Researcher: The target is an N-acetylmuramoyl-L-alanine amidase from Pseudomonadota, possibly just one domain of it. The site spans a helix, a strand and nearby loops, and the binder is a nanobody.

Target sequence: SSVGIEIVNLGNSTGTWQPFTPGQIKMLIPLLRDIVQRNGVEPQNIVAHSDIAPQRKLDPGPLFPWHLLARQGLGRWYDEAVETAALAQLQTGPLPEASWFQQQLHRLGYDCPQDGQMTPATRRVIAAFQMHYRPSNYDGMPDAQTAAIMMAMK

Starting binder: QVQLQESGGGSVQPGGSLTLSCAASGYTIIKQDTGWFRQAPGKENEGVAAIAGYSGSKTYADSVKGRFTISRDNAKDTVYLRMNSLKPEDTAIYYCASIRLDRRSGGIKIYWGQGTQVTVSS

A model of the two together, with the target as the first chain:
């Protein structure tokens, strides 16, 4: 039931991401809202192409304004108060193990290995999650904030 | 492969009018969400006008409201941007974009055209 956003004819040809400008996004929001309404898509089920296909797709990339869309009812977002509380607790102990991250990614709808190993394949899924929800750093490495965000999502 | 093609660009004096057209090969555009965007030299791409595919609701950028009209012609399967009272600051490459849900791929696809030049100068 998830629907991914895919950008056609706007790509990264030199290894740098092209942002959607504020003026572009302002005009796209009503069109996206119309599409979800007339196709019976639950607005919270709009995701990135990379959320669906994290091993082979990177679009729309870390500069896509998922937080802005979520504030307009388009796509999922985490509960920021829950994230803050979870982060405070996670900073007092060790990070969860690889299997925990894999289980959370699976719960959140990602196609992620479940082998308990922090392999490159698992890191690509973490990077996809980070591009969507924590784009300031999407290196694919497990960290306390990434875990806190996962805990703050239903 | 869906291809969008803009036409109707050109040169015009300030105060003049132009009508841009957007048509698609490989699918029907009139029931799709469609928008016009522009990029002036040295400036960021910005949205100009949009028409919702089903409801027909129209949205305009403040800078063009009252001067530009987006519309569609079902018989010709074409979306238009009628631009009146053109100003030098309207000089830009204008792009149409179409947004649709592709059930086969399971995604919302945003297709961009190649653009058409509009130049407003004396």
């Amino acid at each position: 039931s998830s629907v991914g956003i895919e950008i056609v004819n706007l790509g990264n040809s030199t290894g740098t991401w092209q942002p959607f400008t504020p003026g572009q996004i302002k005009m796209l929001i009503p069109l996206l809202r119309d599409i979800v309404q007339r196709n019976g898509v639950e607005p919270q089920n709009i995701v990135a192409h990379s959320d669906i296909a994290p091993q082979r797709k990177l679009d729309p990339g870390p500069l896509f304004p998922w937080h802005l869309l979520a504030r307009q009812g388009l796509g999922r977002w985490y509960d920021e108060a829950v994230e803050t509380a979870a982060l405070a607790q996670l900073q007092t102990g060790p990070l969860p193990e690889a299997s925990w991250f894999q289980q959370q990614l699976h719960r959140l709808g990602y196609d992620c290995p479940q082998d308990g190993q922090m392999t490159p394949a698992t890191r690509r899924v973490i990077a996809a999650f980070q591009m969507h929800y924590r784009p300031s750093n999407y290196d694919g490495m497990p960290d306390a904030q990434t875990a806190a965000i996962m805990m703050a999502m239903k | 492969q869906v291809q969008l093609q803009e036409s109707g660009g050109g040169s015009v004096q300030p105060g003049g009018s132009l009508t841009l057209s957007c048509a698609a090969s490989g699918y029907t555009i009139i029931k799709q969400d469609t928008g016009w965007f522009r990029q002036a030299p040295g400036k960021e791409n910005e949205g100009v006008a949009a028409i919702a595919g089903y409801s027909g609701s129209k949205t305009y950028a403040d800078s063009v409201k009252g001067r530009f009209t987006i519309s569609r012609d079902n018989a010709k399967d074409t979306v238009y941007l009628r631009m009146n009272s053109l100003k030098p600051e309207d000089t830009a490459i204008y792009y149409c974009a179409s947004i649709r849900l592709d059930r086969r791929s399971g995604g919302i696809k945003i297709y961009w055209g190649q653009g058409t030049q509009v130049t407003v100068s004396s």

Modeller: All structures and outcomes here are computed rather than measured. The binder's framework and its three binding loops, CDR1 to CDR3, cover the target helix around Met27, Leu28, Leu31 and Ile35. CDR3 also pairs with the target strand through backbone hydrogen bonds to Gly4, Glu6 and Val8.

Researcher: Call the best binder so far the template. Does I51T/Y111E improve on the starting one?

Modeller: No, predicted binding is on a par, so the template stays. CDR2 residue 51 only grazes target Leu31 as either isoleucine or threonine. In CDR3, Tyr111 rests against target Val8, while glutamate finds no steady partner, which suggests that this contact contributes little.

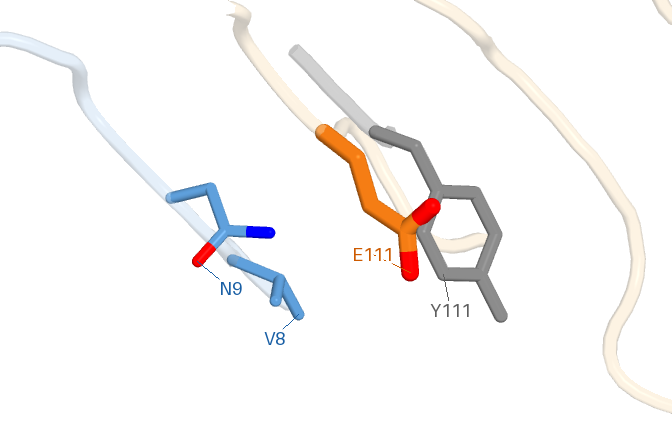
Y111E near target Val8 and Asn9, with the old side chain gray, the new one orange and target residues blue. Each close-up shows one of several predicted models, with close polar atoms joined by dashes; the text follows the consensus of the predictions, so the two can differ.

Researcher: Would T59I/G107L/I108L outcompete the template?

Modeller: Plausibly not; they look evenly matched in the prediction. Ile59 in CDR2 keeps target Met27 and adds Pro30. In CDR3, Leu107 reaches target Gly4, Glu6 and His49, where glycine offered little, and Leu108 keeps isoleucine's partners. Lost contacts with target Asp34 and Ile7 may offset the additions.

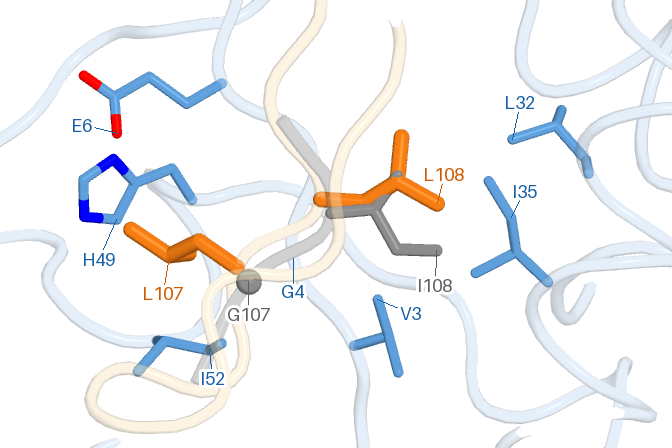
I108L and G107L among target Val3, Gly4, Glu6, Leu32, Ile35 and His49.

Researcher: In which direction does G106S/K109Y shift affinity?

Modeller: Neither; predicted affinity is about unchanged. In CDR3, Ser106 gains a backbone hydrogen bond to target Gly4. Tyr109 lies against target Glu6 as lysine did, but lacks the charge for a salt bridge. Either that bridge matters little or the changes cancel.

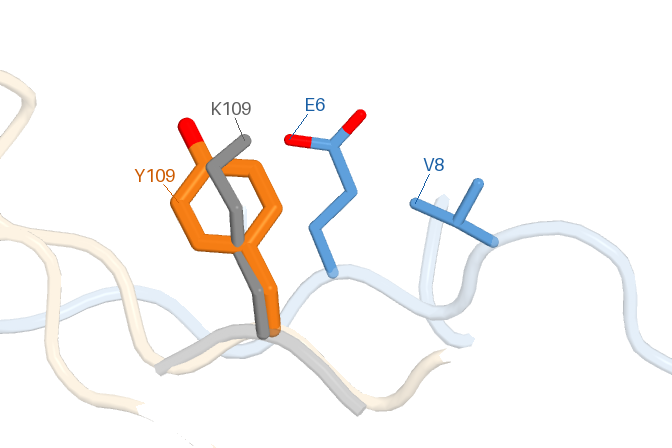
K109Y beside target Glu6 and Val8.

Researcher: Does T34S/I110V gain or lose affinity?

Modeller: Neither; modelled affinity is conserved. The binder's residue 34, in CDR1, hardly meets the target either way. Shortening Ile110 in CDR3 trades packing against target Ile7, and backbone bonds to Glu6 and Val8, for contact with target Phe20. The contacts don't explain why this costs so little.

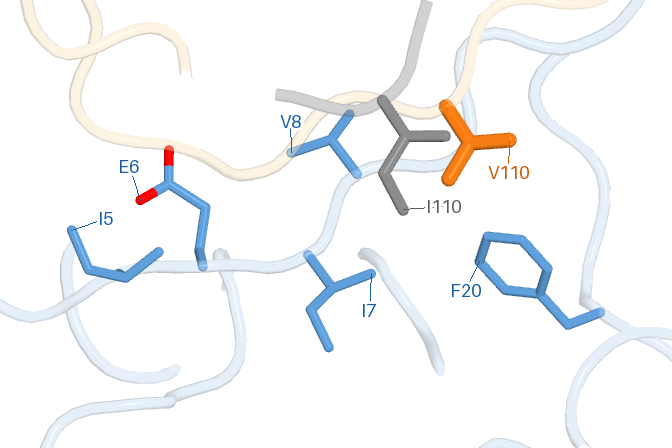
I110V with target Ile5, Glu6, Ile7, Val8 and Phe20.

Researcher: Up, down or flat: binding after I99L/G107I?

Modeller: Up, in the prediction, and this becomes the template. Both mutations are in CDR3. Leu99 keeps isoleucine's contacts with target Leu28, Leu31 and Ile35 and adds Leu32. Ile107 reaches target Gly4, Glu6 and His49, and the binder's Gly106 gains a backbone bond to target Gly4. Leucine branches farther from the backbone than isoleucine and may fit the hydrophobic helix face better, though neither mutation is tested alone.

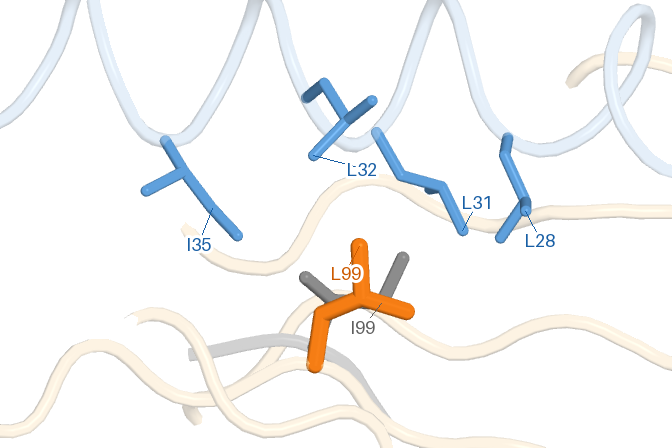
I99L against target Leu28, Leu31, Leu32 and Ile35.

Researcher: Does K31Q/Y54N improve binding over this template?

Modeller: No, computed binding is level. In CDR1, Gln31 loses the backbone hydrogen bond that Lys31 made to target Arg38. In CDR2, Asn54 retains tyrosine's contacts with target Asp34 and Arg38, so the ring seems dispensable here.

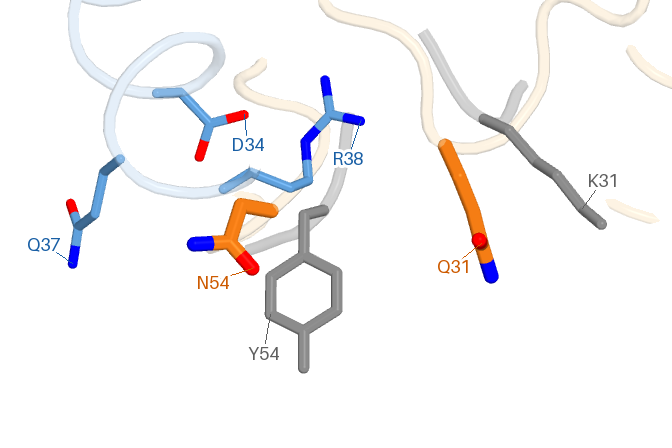
Y54N and K31Q near target Asp34, Gln37 and Arg38.

Researcher: Would G35M/I108F outcompete the template?

Modeller: No, it is predicted to lose by a wide margin. The binder's Met35, in CDR1, presses against target Met27, Leu28 and Leu31, where glycine took almost no room. Phe108 keeps isoleucine's partners and adds target Ile5. Meanwhile framework Phe37 loses target Leu28, and Gly47 loses its backbone bond to target Gly23. The added bulk may pry the framework off the helix.

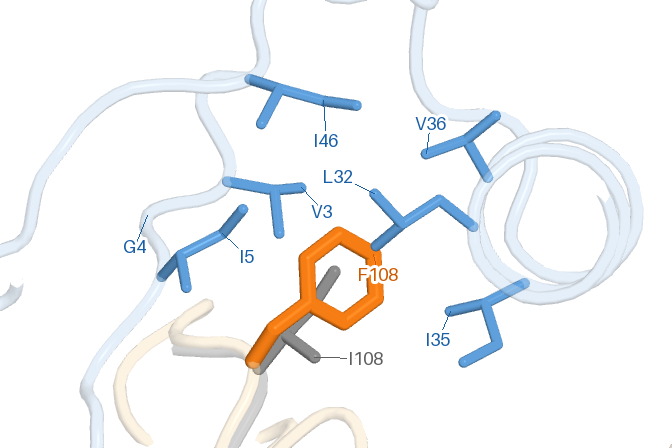
I108F among target Val3, Ile5, Leu32 and Ile35.

Researcher: Which way does D33E/L99Y move affinity?

Modeller: Downward; predicted affinity drops sharply. Glu33 in CDR1 gains a salt bridge to target Arg38 but, like aspartate, sits near the negative target Asp34. Tyr99 keeps target Leu28 and Leu31 while losing Leu32 and Ile35, and the binder's Phe37 and Ile108 also lose helix contacts. A large ring with a polar tip probably fits this hydrophobic patch poorly.

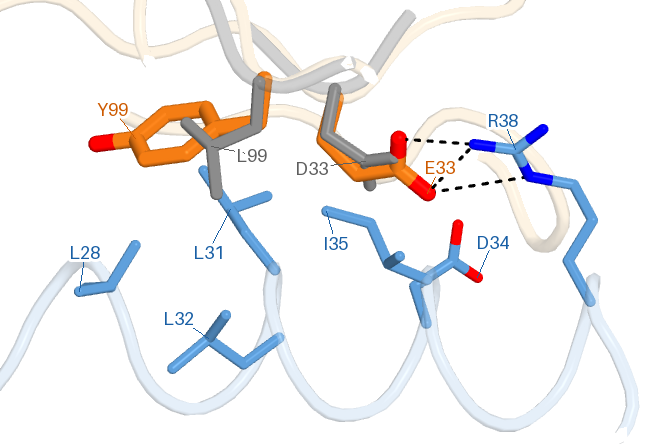
D33E and L99Y with target Leu28, Leu31, Leu32, Asp34, Ile35 and Arg38.

Researcher: Does A52L/G106R gain or lose affinity against the template?

Modeller: It gains predicted affinity and becomes the template. In CDR2, Leu52 adds target Leu31 to alanine's contact with target Asp34. Arg106 keeps the backbone bond to target Gly4, lies against Val3 and hydrogen-bonds to Ser1 and Ser2. Wider hydrophobic cover and arginine's long reach may both help, despite a few contacts lost elsewhere.

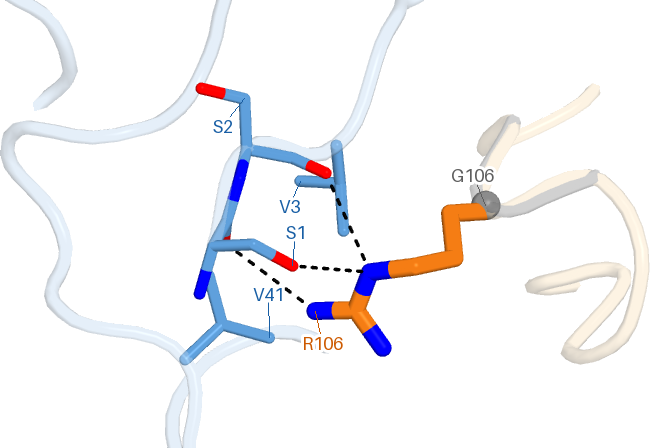
G106R beside target Ser1, Ser2, Val3 and Val41.

Researcher: Is binding up, down or flat after D33P/G53V?

Modeller: Flat, as modelled. Pro33 removes a negative charge near target Asp34, but also the salt bridge this template makes to target Arg38. In CDR2, Val53 meets both those residues, where glycine had no steady contact. Leu99 loses target Leu28, so gains and losses may balance.

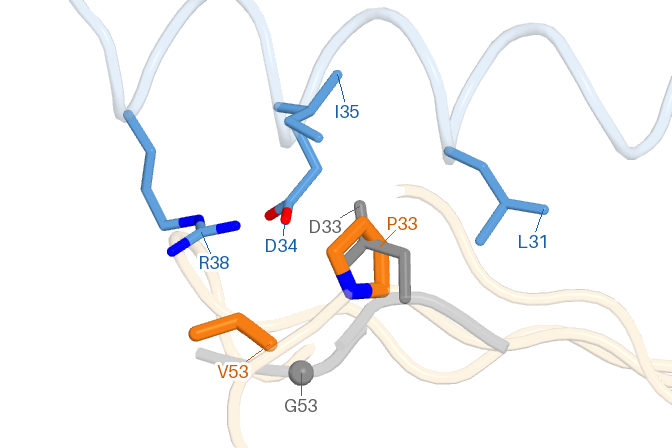
D33P and G53V near target Leu31, Asp34, Ile35 and Arg38.

Researcher: Does G53V/K109Y bind better than the template?

Modeller: No, it is expected to bind about equally. Val53 again reaches target Arg38, and Tyr109 adds target Val8 to lysine's contact with target Glu6. Leu99 again loses target Leu28, perhaps cancelling any benefit.

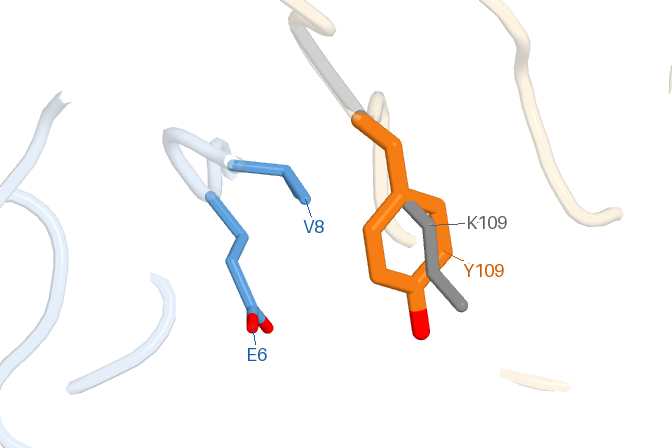
K109Y alongside target Glu6 and Val8.

Researcher: Would L99F/R106L/I110Y win the target from the template?

Modeller: No, the prediction has it losing heavily. Phe99 loses target Leu32 and Ile35, just as tyrosine did, which suggests a problem with the ring itself. Leu106 keeps the backbone bond to target Gly4 but gives up arginine's contacts with Ser1, Ser2 and Val3. Tyr110 preserves isoleucine's strand contacts, making the other two mutations likelier causes.

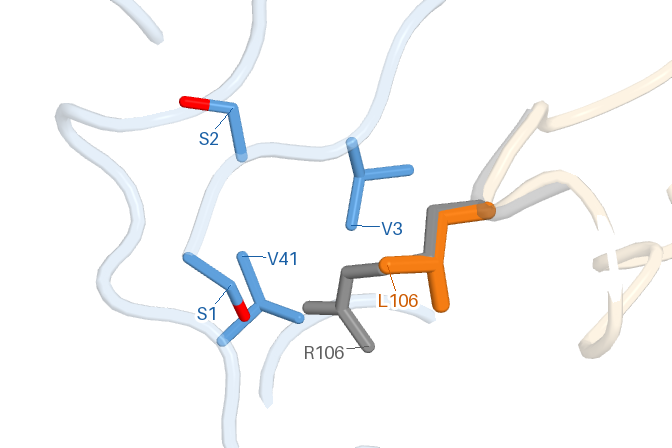
R106L near target Ser1, Ser2, Val3 and Val41.

Researcher: Predict how G53V/S57A shifts affinity.

Modeller: In neither direction; computed affinity holds. Val53 only brushes target Asp34 and Arg38 this time, and CDR2 residue 57 has no steady partner as serine or alanine. The interface hardly changes.

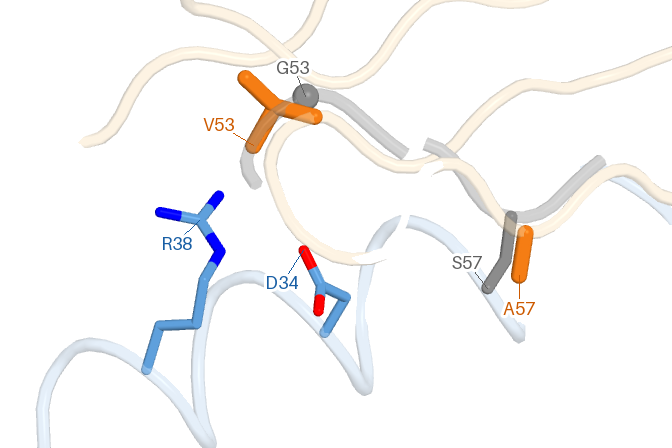
G53V and S57A with target Asp34 and Arg38.

Researcher: Does R100S/L101Y/K109Y gain or lose affinity?

Modeller: It gains affinity in the prediction and is the new template. In CDR3, Leu101 met only target Asn39, whereas Tyr101 also covers target Val3 and Ile35. Residue 100 barely reaches the target either way, and Tyr109 keeps target Glu6. A ring bridging strand and helix is a plausible cause, since earlier steps with K109Y were level, but this step doesn't isolate it.

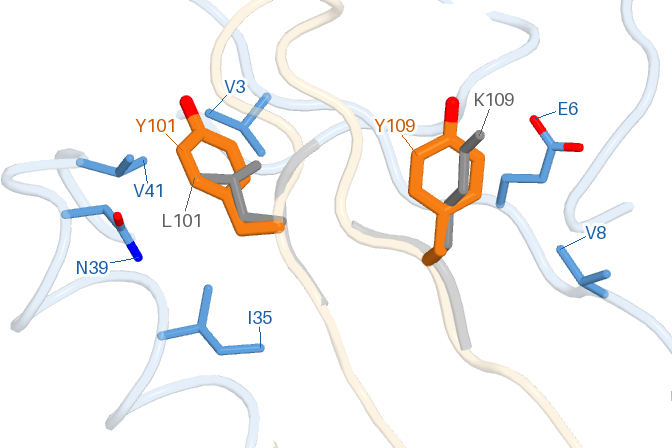
L101Y and K109Y with target Val3, Glu6, Val8, Ile35 and Asn39.

Researcher: Up, down or flat after Y54T/I108R/Y109L?

Modeller: Far down, as predicted. In the template, Tyr54 meets target Arg38, Tyr109 meets target Glu6, and Ile108 nestles among target Val3, Leu32 and Ile35. The variant cannot be placed reliably on the target, so its contacts are unknown. Burying arginine's charge among those hydrophobic residues is a likely cause, though only an inference.

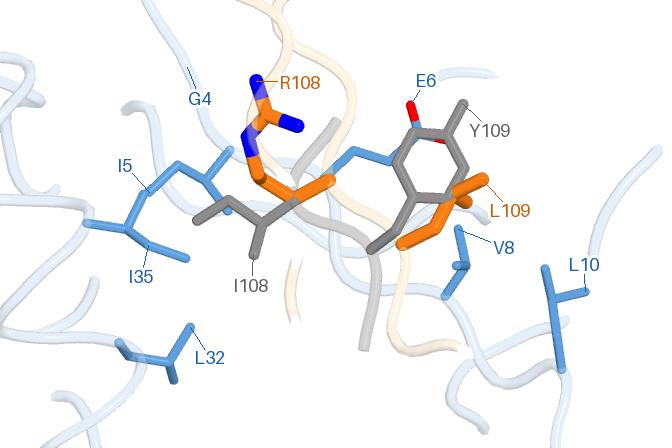
I108R and Y109L with target Gly4, Glu6, Val8, Leu32 and Ile35.

Researcher: Does L99I/Y101R improve binding?

Modeller: No, modelled binding declines steeply. Ile99 loses target Leu28, and Arg101 keeps target Ile35 and Asn39 but loses Val3. The binder's Ile108 also loses target Leu32. Isoleucine served at 99 in the starting design, so the new charge beside the hydrophobic patch may account for part of the drop.

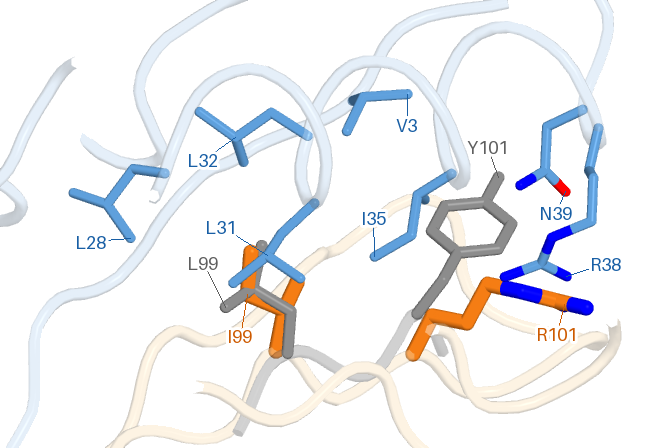
L99I and Y101R among target Val3, Leu28, Leu31, Leu32, Ile35 and Asn39.

Researcher: Would L99P/S100G outcompete the template?

Modeller: No, it is expected to fall far behind. Pro99 retains target Leu31 but loses Leu28, Leu32 and Ile35, while Gly100, like serine, only skims target Ile35. Proline lacks leucine's reach, and beside a flexible glycine it may also reshape CDR3.

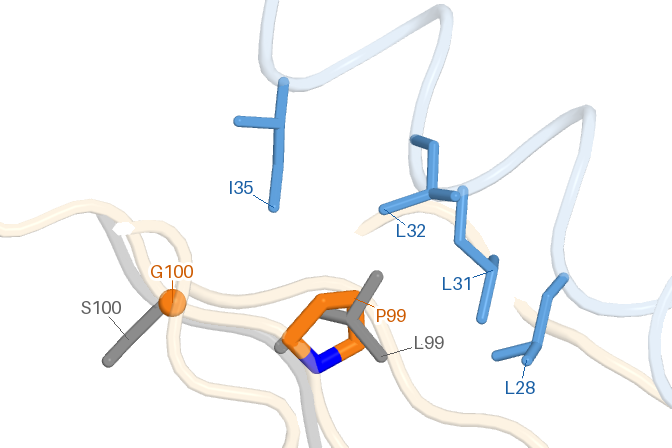
L99P and S100G facing target Leu28, Leu31, Leu32 and Ile35.

Researcher: Which design is best overall?

Modeller: The one carrying A52L/I99L/R100S/L101Y/G106R/G107I/K109Y. It is predicted to bind far better than the start, with a confidently modelled interface.

Final binder: QVQLQESGGGSVQPGGSLTLSCAASGYTIIKQDTGWFRQAPGKENEGVAAILGYSGSKTYADSVKGRFTISRDNAKDTVYLRMNSLKPEDTAIYYCASLSYDRRSRIIYIYWGQGTQVTVSS

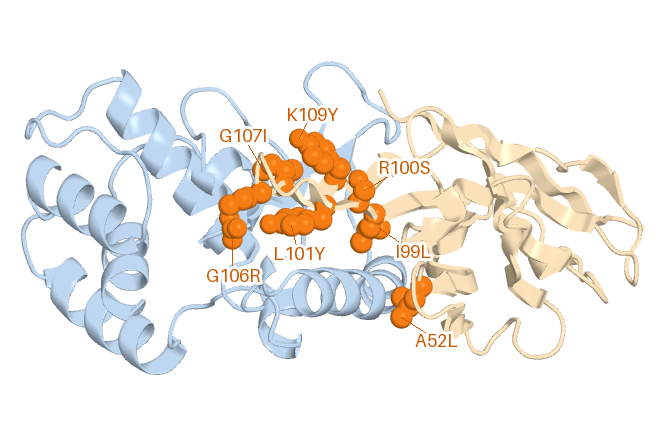
The final complex, with the target pale blue, the binder pale orange and side chains that differ from the start as orange spheres.

Researcher: What does this target want from a binder?

Modeller: The predictions favor closely fitting aliphatic side chains against its hydrophobic helix face: leucine at binder position 99, and isoleucine or leucine at 108. Framework Phe37 and CDR2 Ala50 and Leu52 extend that cover, while the backbones of binder residues 106, 108, 110 and 112 pair with the target strand.

Around that core, they favor arginine at 106 for hydrogen bonds to the start of the target chain, isoleucine at 107, and tyrosine at 101 across target Val3, Ile35 and Asn39. These mutations arrive in groups, so individual credit is uncertain. Binder positions 53, 57, 109 and 111 look tolerant.

They disfavor designs with an aromatic ring or proline at 99, arginine at 101 or 108, or added bulk at binder positions 35 and 108 together. Extra contacts alone often bring no predicted gain, and the favored designs add them while keeping the hydrophobic core packed.